# Editing an antibody Fv against a Bacillota DUF6487 domain-containing protein

Target sequence: MKCPECGKECRKGFIEAKDSGSITQLFTSVIWYPEDEKDKMIRKNTVHLSLHGEGYYCDECMKVIGVFAEK

Starting Fv: VH: QVQLVESGPEMRKPGESLKISCKTSGYTSDDNFIAWVRQLPGKGLQWMGIIYLFDSETRYHPSVQGHVTMSTDSSLTTAYLQWSSLKASDTGIYYCARLEEEFRGADVFDSWGQGTLVTVSS VL: DIQLTQSPDSLAVSLGERATINCKSSQSLFDSKRGQNLLAWYQHKSGQPPKLLFFWASYRASGVSDRFSGSGSGTDFTLTIDNLQAEDVALYYCQHTAQLPVNFGQGTKLEIK

Computed backbone of the complex, before any changes:
């Protein structure tokens, strides 16, 4: 997939909200990691997402698309 | 295997500053939570606070709020506990601990440092 | 704030017998969102760091002997040690994780009778 801002090819990966409890939920973290680190015990290339930005809802797919900066 | 190694014993006088450390190694990531727990003489365990190493966000127990500061280094592998002005009542053993990763939703800590003895006396 | 009161403050139990330690919370620790009681147990032996025994009241932590069991719900919780061994001599603490501030119980000293 190409970056909509610069046209460069993006690396595929996964977005994940980390599990949390009543205390750690105060520190909620959402990350992206490259596809080749999906099953690793230790990930070296995680990106923490800033969840502030524009989002677009597709009524046909019932999906939200957004572009989020690295924190 | 996660390991937490704390800095060595410290002796200070009241009013002096101190910074102790807790270095994590093994299966660590920038997504670590470190808690500090102390045992004062003749007392039980006391939870002091927690730091999220990634962004240095902290929460303190009210009994130590404003008296201690928790921080991390630029590599996000070392947690610090520091006092700008120690009191004799700070004498005790200080443990760091890392959040249990398999059951993160339990908010419990399974990997502990060996403890740092802090002695504050005239 | 949630307070935890352990009983007894100390107990002595003969080798091979059962030790029972109770923890009472000032508020319910049941979390309906997670379906769990937010209570943990720790063992603290002299000269060693604390060791996690149980979380969510009854879930055994890795490396904890089957002689130990955790039970209870709401405000009343129990740590039971069957077939007591010499290495079980320690302080035992309950801890809640339901809200800030996090508190331990005052501790229970277990000795061989």
């Amino acid at each position: 997939m190409k970056c909509p801002e610069c046209g460069k090819e993006c690396r595929k990966g996964f977005i994940e909200a980390k599990d949390s409890g009543s205390i750690t939920q105060l520190f909620t973290s959402v990350i992206w990691y490259p596809e080749d680190e999906k099953d690793k015990m230790i990930r070296k290339n995680t990106v923490h997402l800033s969840l502030h930005g524009e989002g677009y809802y597709c009524d046909e797919c019932m999906k939200v698309i957004g572009v989020f900066a690295e924190k | 295997q996660v390991q937490l190694v704390e800095s060595g014993p410290e002796m200070r006088k009241p009013g002096e500053s101190l910074k102790i450390s807790c270095k994590t190694s093994g299966y660590t990531s920038d997504d670590n939570f470190i808690a500090w727990v102390r045992q004062l003489p003749g007392k039980g365990l006391q939870w002091m606070g927690i730091i999220y190493l990634f962004d240095s966000e902290t929460r303190y127990h009210p009994s130590v709020q404003g008296h201690v500061t928790m921080s991390t280094d630029s590599s996000l592998t070392t947690a610090y506990l520091q006092w700008s002005s120690l009191k004799a009542s700070d004498t005790g053993i200080y443990y760091c601990a890392r959040l249990e990763e398999e059951f993160r939703g339990a908010d419990v800590f399974d990997s502990w440092g060996q403890g740092t003895l802090v002695t504050v006396s005239s | 704030d949630i307070q935890l009161t352990q009983s007894p403050d100390s107990l002595a139990v003969s080798l091979g017998e059962r030790a029972t330690i109770n923890c009472k919370s000032s508020q319910s620790l049941f979390d309906s969102k997670r379906g769990q009681n937010l209570l943990a147990w720790y063992q603290h032996k002299s000269g060693q760091p604390p060791k996690l025994l149980f979380f969510w009241a009854s879930y055994r932590a890795s490396g904890v002997s089957d002689r130990f069991s955790g039970s209870g719900s709401g405000t009343d919780f129990t740590l039971t040690i069957d077939n007591l061994q010499a290495e079980d001599v320690a302080l035992y603490y309950c801890q809640h994780t339901a809200q800030l501030p996090v508190n331990f119980g005052q501790g229970t000293k277990l000795e061989i009778k």

The target site includes a loop from K18 to S22, a largely hydrophobic helical patch (I23, T24, L26, F27), a loop and strand from M41 to H48, and the terminal E70 and K71. Antibody residues are marked VH or VL, and all others belong to the target. Numbering runs sequentially along each chain.

Every structure and binding outcome here comes from computation, not experiment. Each mutant is compared with its parent, the best design so far.

## VH Y52R, VH L99Q, VH D107P

VH Y52 touches F27 and hydrogen-bonds to S29, VH L99 touches T24, and VH D107 hydrogen-bonds to the S22–T24 backbone. What happens with arginine, glutamine and proline, respectively?

Prediction: The mutant is computed to be unfavorable, with no reliable binding geometry. Proline cannot reproduce the carboxylate's hydrogen bonds, one plausible cost.

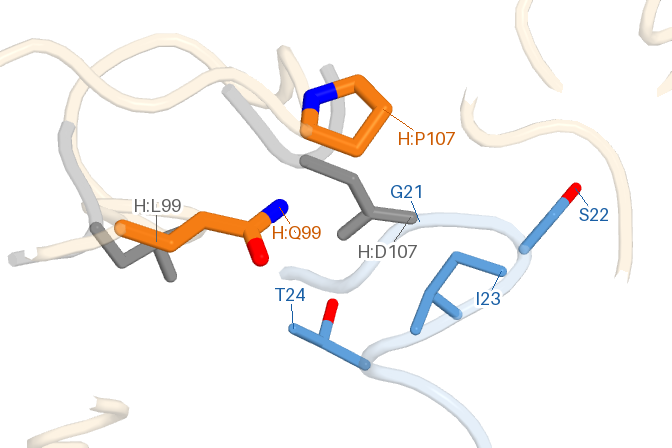
VH D107P and VH L99Q are overlaid on the parent near G21–T24, with old side chains gray, new ones orange and target residues blue. In every panel, a dashed line is a polar contact in that particular model; the discussion ignores those that don't recur across predictions.

## VH F33L, VH D107S, VL Q99E

VH F33 rests against T24 and F27, VH D107 holds the S22–T24 backbone, and VL Q99 grazes I23. How do leucine, serine and glutamate compare?

Prediction: A loss is predicted, and docking is uncertain. The smaller VH side chains may not reach their partners.

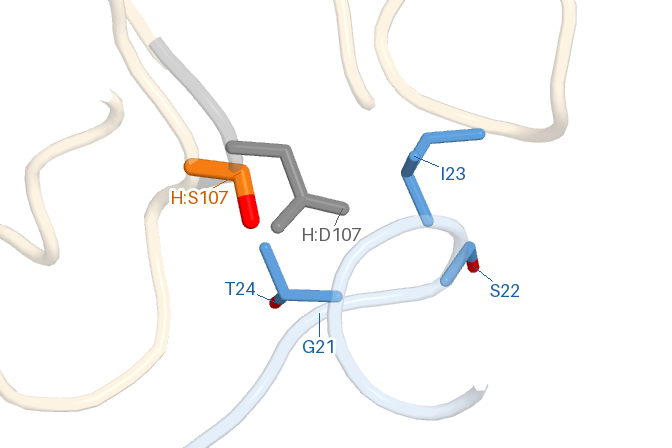
VH D107S is overlaid on the parent beside G21–T24.

## VH D31G, VH I50Y, VH Y52W

VH D31 forms a salt bridge with K18, while VH I50 and VH Y52 contact F27. What follows from glycine, tyrosine and tryptophan?

Prediction: The edits are computed to be unfavorable. Their contacts are unresolved, but glycine cannot form the salt bridge, and larger side chains may crowd F27.

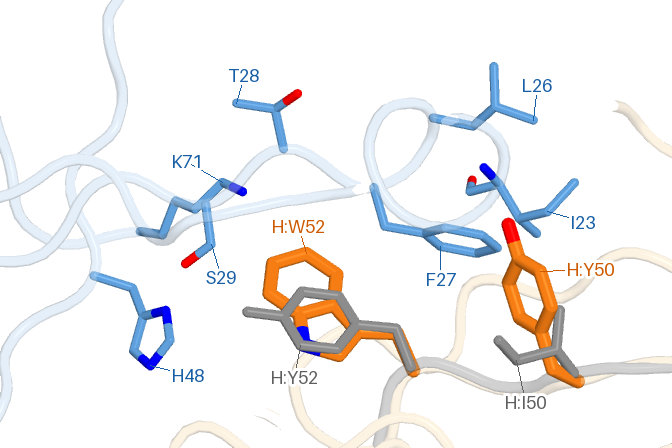
VH Y52W and VH I50Y are overlaid on the parent near F27 and H48.

## VH Y27W, VH D31Y, VL L100W

VH Y27 lies against M41 and I42, VH D31 against K18 and H48, and VL L100 against I23 and L26. What does added aromatic bulk do?

Prediction: It brings a predicted loss, without a dependable pose. Crowding or the missing charge near K18 could contribute.

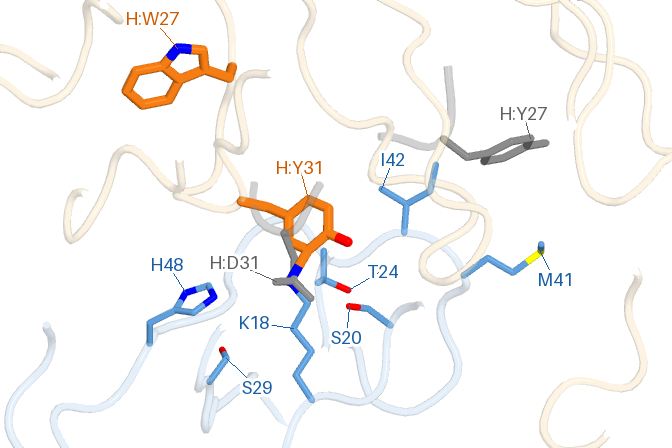
VH D31Y and VH Y27W appear with K18, M41, I42 and H48.

## VH Y27L, VH L99M, VL R34I

VH Y27 meets M41 and I42, VH L99 meets T24, and VL R34 hydrogen-bonds to Q25 and the S20–G21 backbone. How do leucine, methionine and isoleucine fare?

Prediction: They are computed to be unfavorable, leaving the Fv's placement unclear. Isoleucine's side chain cannot donate hydrogen bonds, which may loosen the hold on the loop.

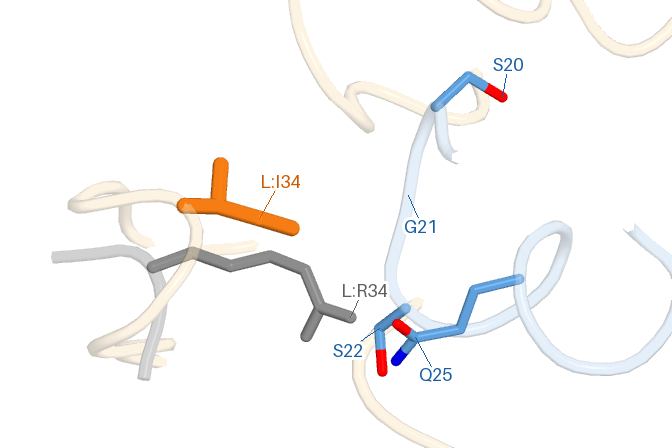
VL R34I is shown with S20–S22 and Q25.

## VH L99V, VH R104E, VL V102L

VH L99 contacts T24 and VL V102 contacts I23. VH R104 hydrogen-bonds to the D19 backbone but sits near the positive K18. What if the aliphatic residues are resized and the charge reversed?

Prediction: The result is a predicted loss with no trustworthy pose. Any relief from repulsion may be outweighed by altered packing or the missing hydrogen-bond donor.

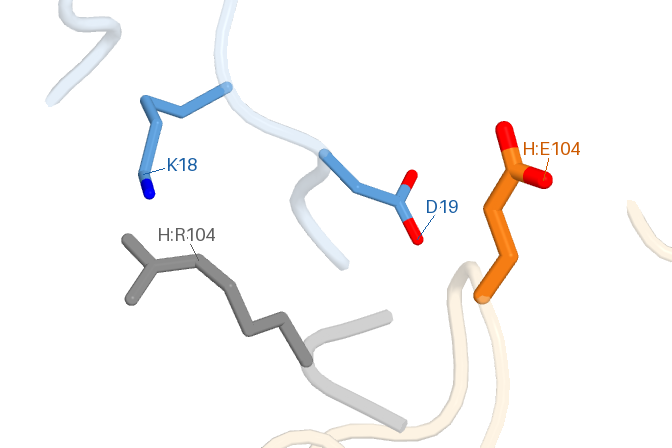
VH R104E is overlaid on the parent beside K18 and D19.

## VH D30R, VL L38M, VL V102S

VH D30 hydrogen-bonds to H48, VL L38 brushes S22, and VL V102 rests on I23. What comes of arginine, methionine and serine?

Prediction: This combination is computed to be unfavorable, and its contacts are uncertain. Arginine may be repelled by R43 and K44, while serine offers I23 little hydrophobic surface.

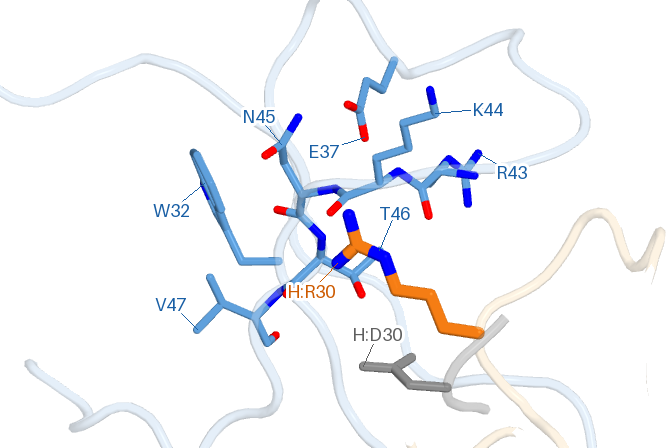
VH D30R is overlaid on the parent near R43–V47.

## VH T58V, VL L38F, VL L100D

VH T58 and VL L38 only skim F27 and S22, respectively, while VL L100 contacts I23 and L26. What do valine, phenylalanine and aspartate change?

Prediction: Computed binding is essentially unchanged, so the parent stays. VL F38 lies against G21 and S22, and VL D100 keeps L26 but gives up I23, which VL T97 now contacts. Added and lost packing may roughly cancel.

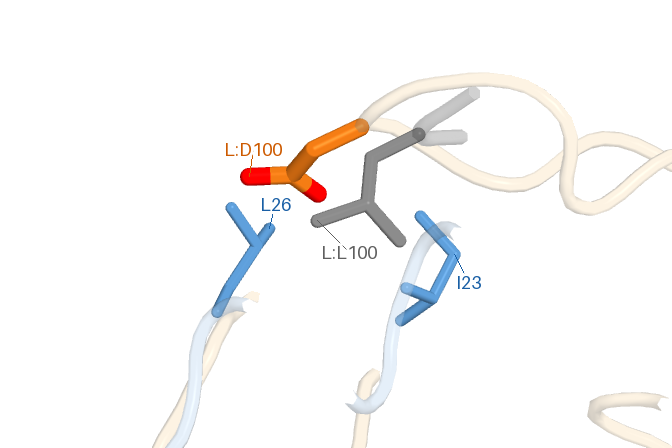
VL L100D appears with I23 and L26.

## VH R104W, VL T97Y, VL A98H

VH R104 contacts K18 and D19, while VL T97 and VL A98 scarcely reach S22 and I23. What is the effect of placing rings at all three?

Prediction: A predicted loss follows, with docking unresolved. There may be too little room for rings beside S22 and I23.

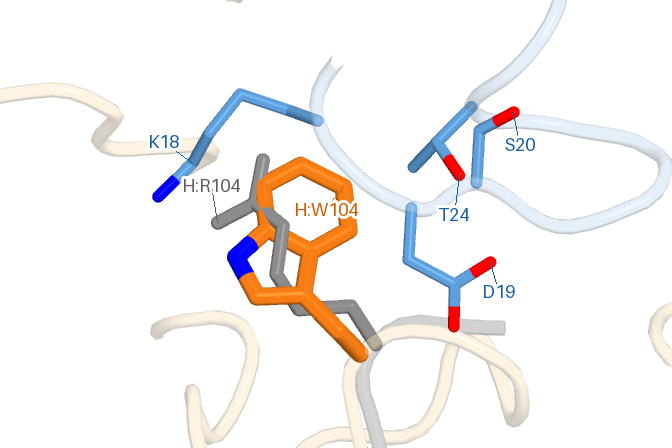
VH R104W is overlaid on the parent near K18–S20 and T24.

## VH Y27K, VH F33I, VH R104N

VH Y27 covers M41 and I42, VH F33 covers T24 and F27, and VH R104 reaches K18 and D19. How do lysine, isoleucine and asparagine compare?

Prediction: The set is computed to be unfavorable and yields no convincing pose. Removing two aromatic rings may thin the packing at both hydrophobic patches.

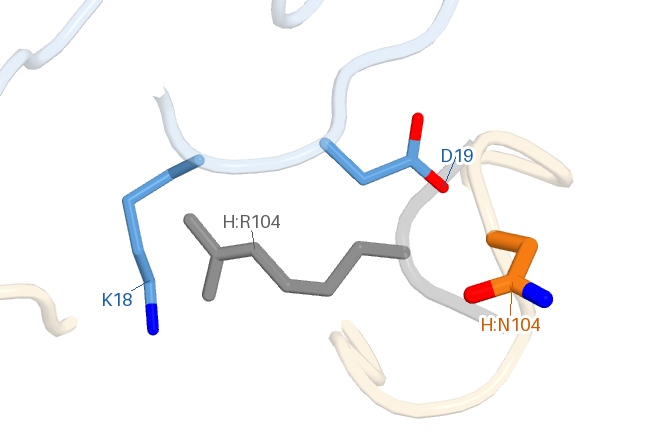
VH R104N is overlaid on the parent beside K18 and D19.

## VH S29G, VH Y52F, VH F54Y

VH S29 has no consistent target contact. VH Y52 touches F27 and hydrogen-bonds to the target's S29, and VH F54 meets H48 and K71. What happens when glycine enters and the rings trade a hydroxyl?

Prediction: A large predicted gain makes this the new parent. VH Y54 hydrogen-bonds to E70 and the H48 backbone. VH F52 loses its hydrogen bond but nestles against F27, T28 and H48. VH G29 grazes I42 and R43, and neighboring VH D30 gains hydrogen bonds to the R43 and T46 backbone.

The hydroxyl seems better placed at VH 54, and glycine's flexibility may let CDR-H1 settle against the target loop. No single edit can be credited.

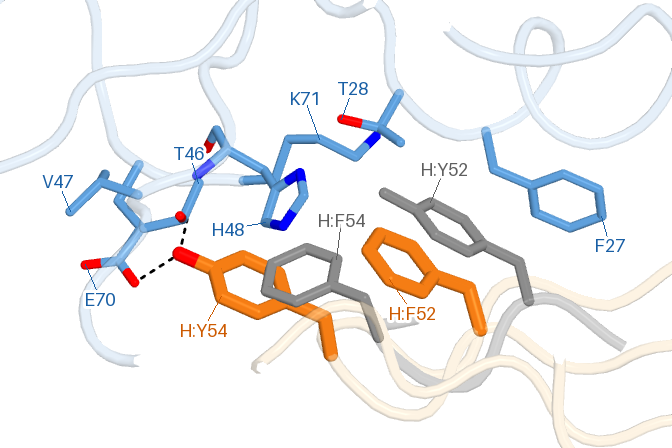
VH F54Y and VH Y52F are shown with F27, T28, H48, E70 and K71.

## VH F33M, VH T58E, VL L100M

VH F33 now contacts T24, F27 and T28, VH T58 skims F27, and VL L100 meets I23 and L26. How do two methionines and a glutamate fare?

Prediction: The predicted loss is large, and no reliable pose emerges. Methionine may replace the flat ring poorly, and a charge beside F27 could be costly.

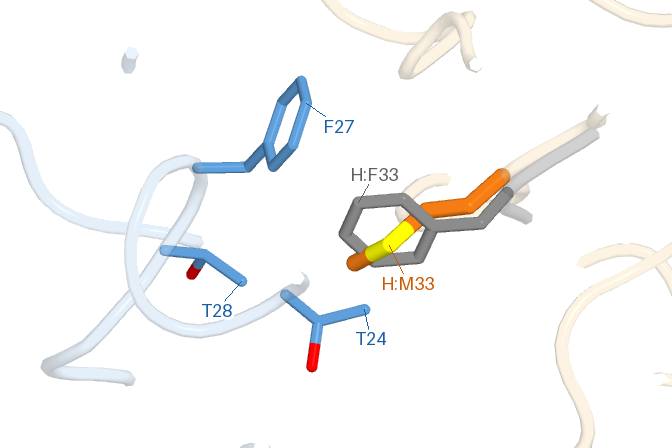
VH F33M is overlaid on the parent near T24, F27 and T28.

## VH Y54F, VH D107E, VH D110K

VH Y54 hydrogen-bonds to E70 and the H48 backbone, VH D107 holds the S22–T24 backbone, and VH D110 makes no lasting target contact. What follows from phenylalanine, glutamate and lysine?

Prediction: The mutant is computed to be strongly unfavorable, with uncertain geometry. Losing the tyrosine hydroxyl is a likely cost, and the charge reversal might disturb CDR-H3.

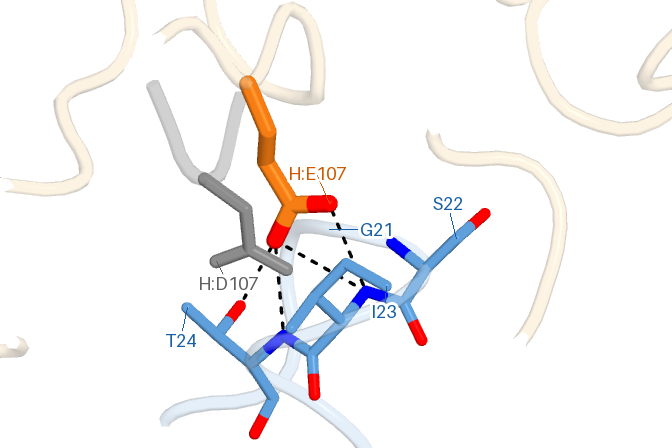
VH D107E appears beside G21–T24.

## VH D30N, VH G105K, VH D107E

VH D30 engages R43–T46, VH G105 lightly touches D19–G21, and VH D107 hydrogen-bonds to S22–T24. What do asparagine, lysine and glutamate do?

Prediction: They are computed to be favorable, and this mutant becomes the parent. VH N30 keeps contact with K44 and the T46 backbone, though with fewer hydrogen bonds. VH K105 lies against D19 near K18, whose salt bridge moves from VH D31 to VH E101. The contacts do not clearly explain the gain.

VH E107 preserves the backbone hydrogen bonds, suggesting that the previous mutant's loss owed more to its other edits.

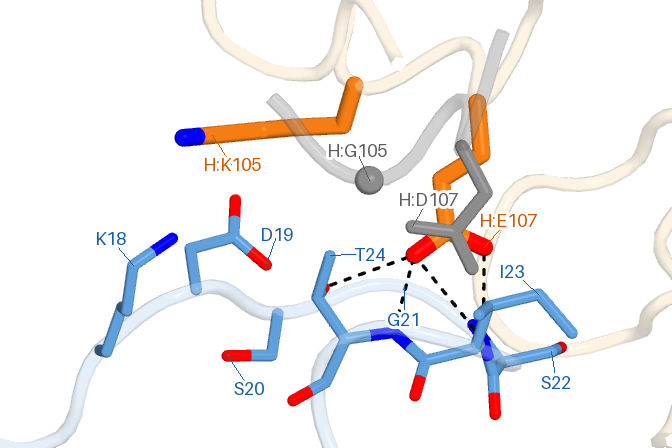
VH D107E and VH G105K are shown with K18–T24.

## VH F33S, VH Y54F, VH R59M

VH F33 and VH R59 both contact F27, while VH Y54 touches V47 and hydrogen-bonds to E70 and the H48 backbone. How do serine, phenylalanine and methionine at VH 33, 54 and 59 fare?

Prediction: A large loss is predicted, without a dependable pose. Both mutants carrying VH Y54F fall sharply, which points to the hydroxyl, although removing the VH F33 ring may also matter.

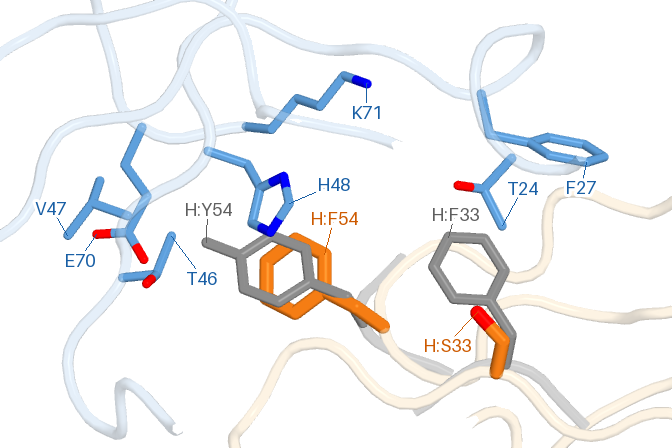
VH Y54F and VH F33S are overlaid on the parent near T24, F27, H48 and E70.

## The resulting design and what the target wants

The best design carries VH S29G, D30N, Y52F, F54Y, G105K and D107E, with VL unchanged. Its predicted gain over the start is large, and its interface is modelled with moderate confidence.

Final Fv: VH: QVQLVESGPEMRKPGESLKISCKTSGYTGNDNFIAWVRQLPGKGLQWMGIIFLYDSETRYHPSVQGHVTMSTDSSLTTAYLQWSSLKASDTGIYYCARLEEEFRKAEVFDSWGQGTLVTVSS VL: DIQLTQSPDSLAVSLGERATINCKSSQSLFDSKRGQNLLAWYQHKSGQPPKLLFFWASYRASGVSDRFSGSGSGTDFTLTIDNLQAEDVALYYCQHTAQLPVNFGQGTKLEIK

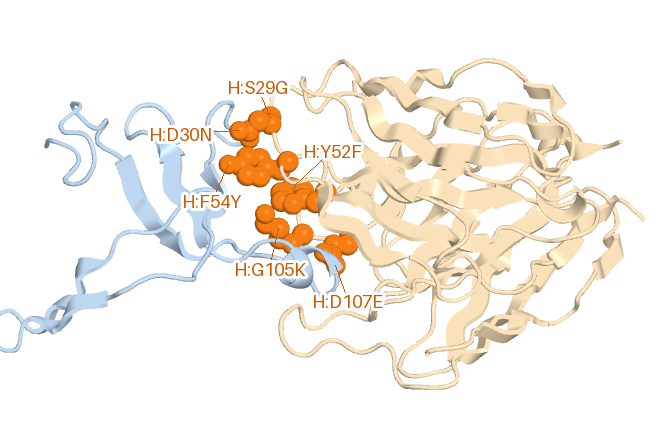
The whole complex shows the target in pale blue, the Fv in pale orange and side chains that differ from the start as orange spheres.

Because edits came in groups, preferences at single positions are inferences. The predictions favor hydrophobic packing around F27, supplied by VH F33, VH I50 and VH F52. They also favor a tyrosine at VH 54 to link E70 with the H48 backbone, and a carboxylate at VH 107 to hold the S22–T24 backbone.

At the rim, the favored design pairs glycine at VH 29 with a small polar residue at VH 30, and keeps VH Y27 against I42. It also matches charges: VH E101 with K18, VH D55 and VH E57 with K71, and VL K33 and VL R34 with D19.

The predictions argue against removing the VH 33 ring, the VH 54 hydroxyl or the VH 107 carboxylate, and against adding bulk at VH 50 and VH 52.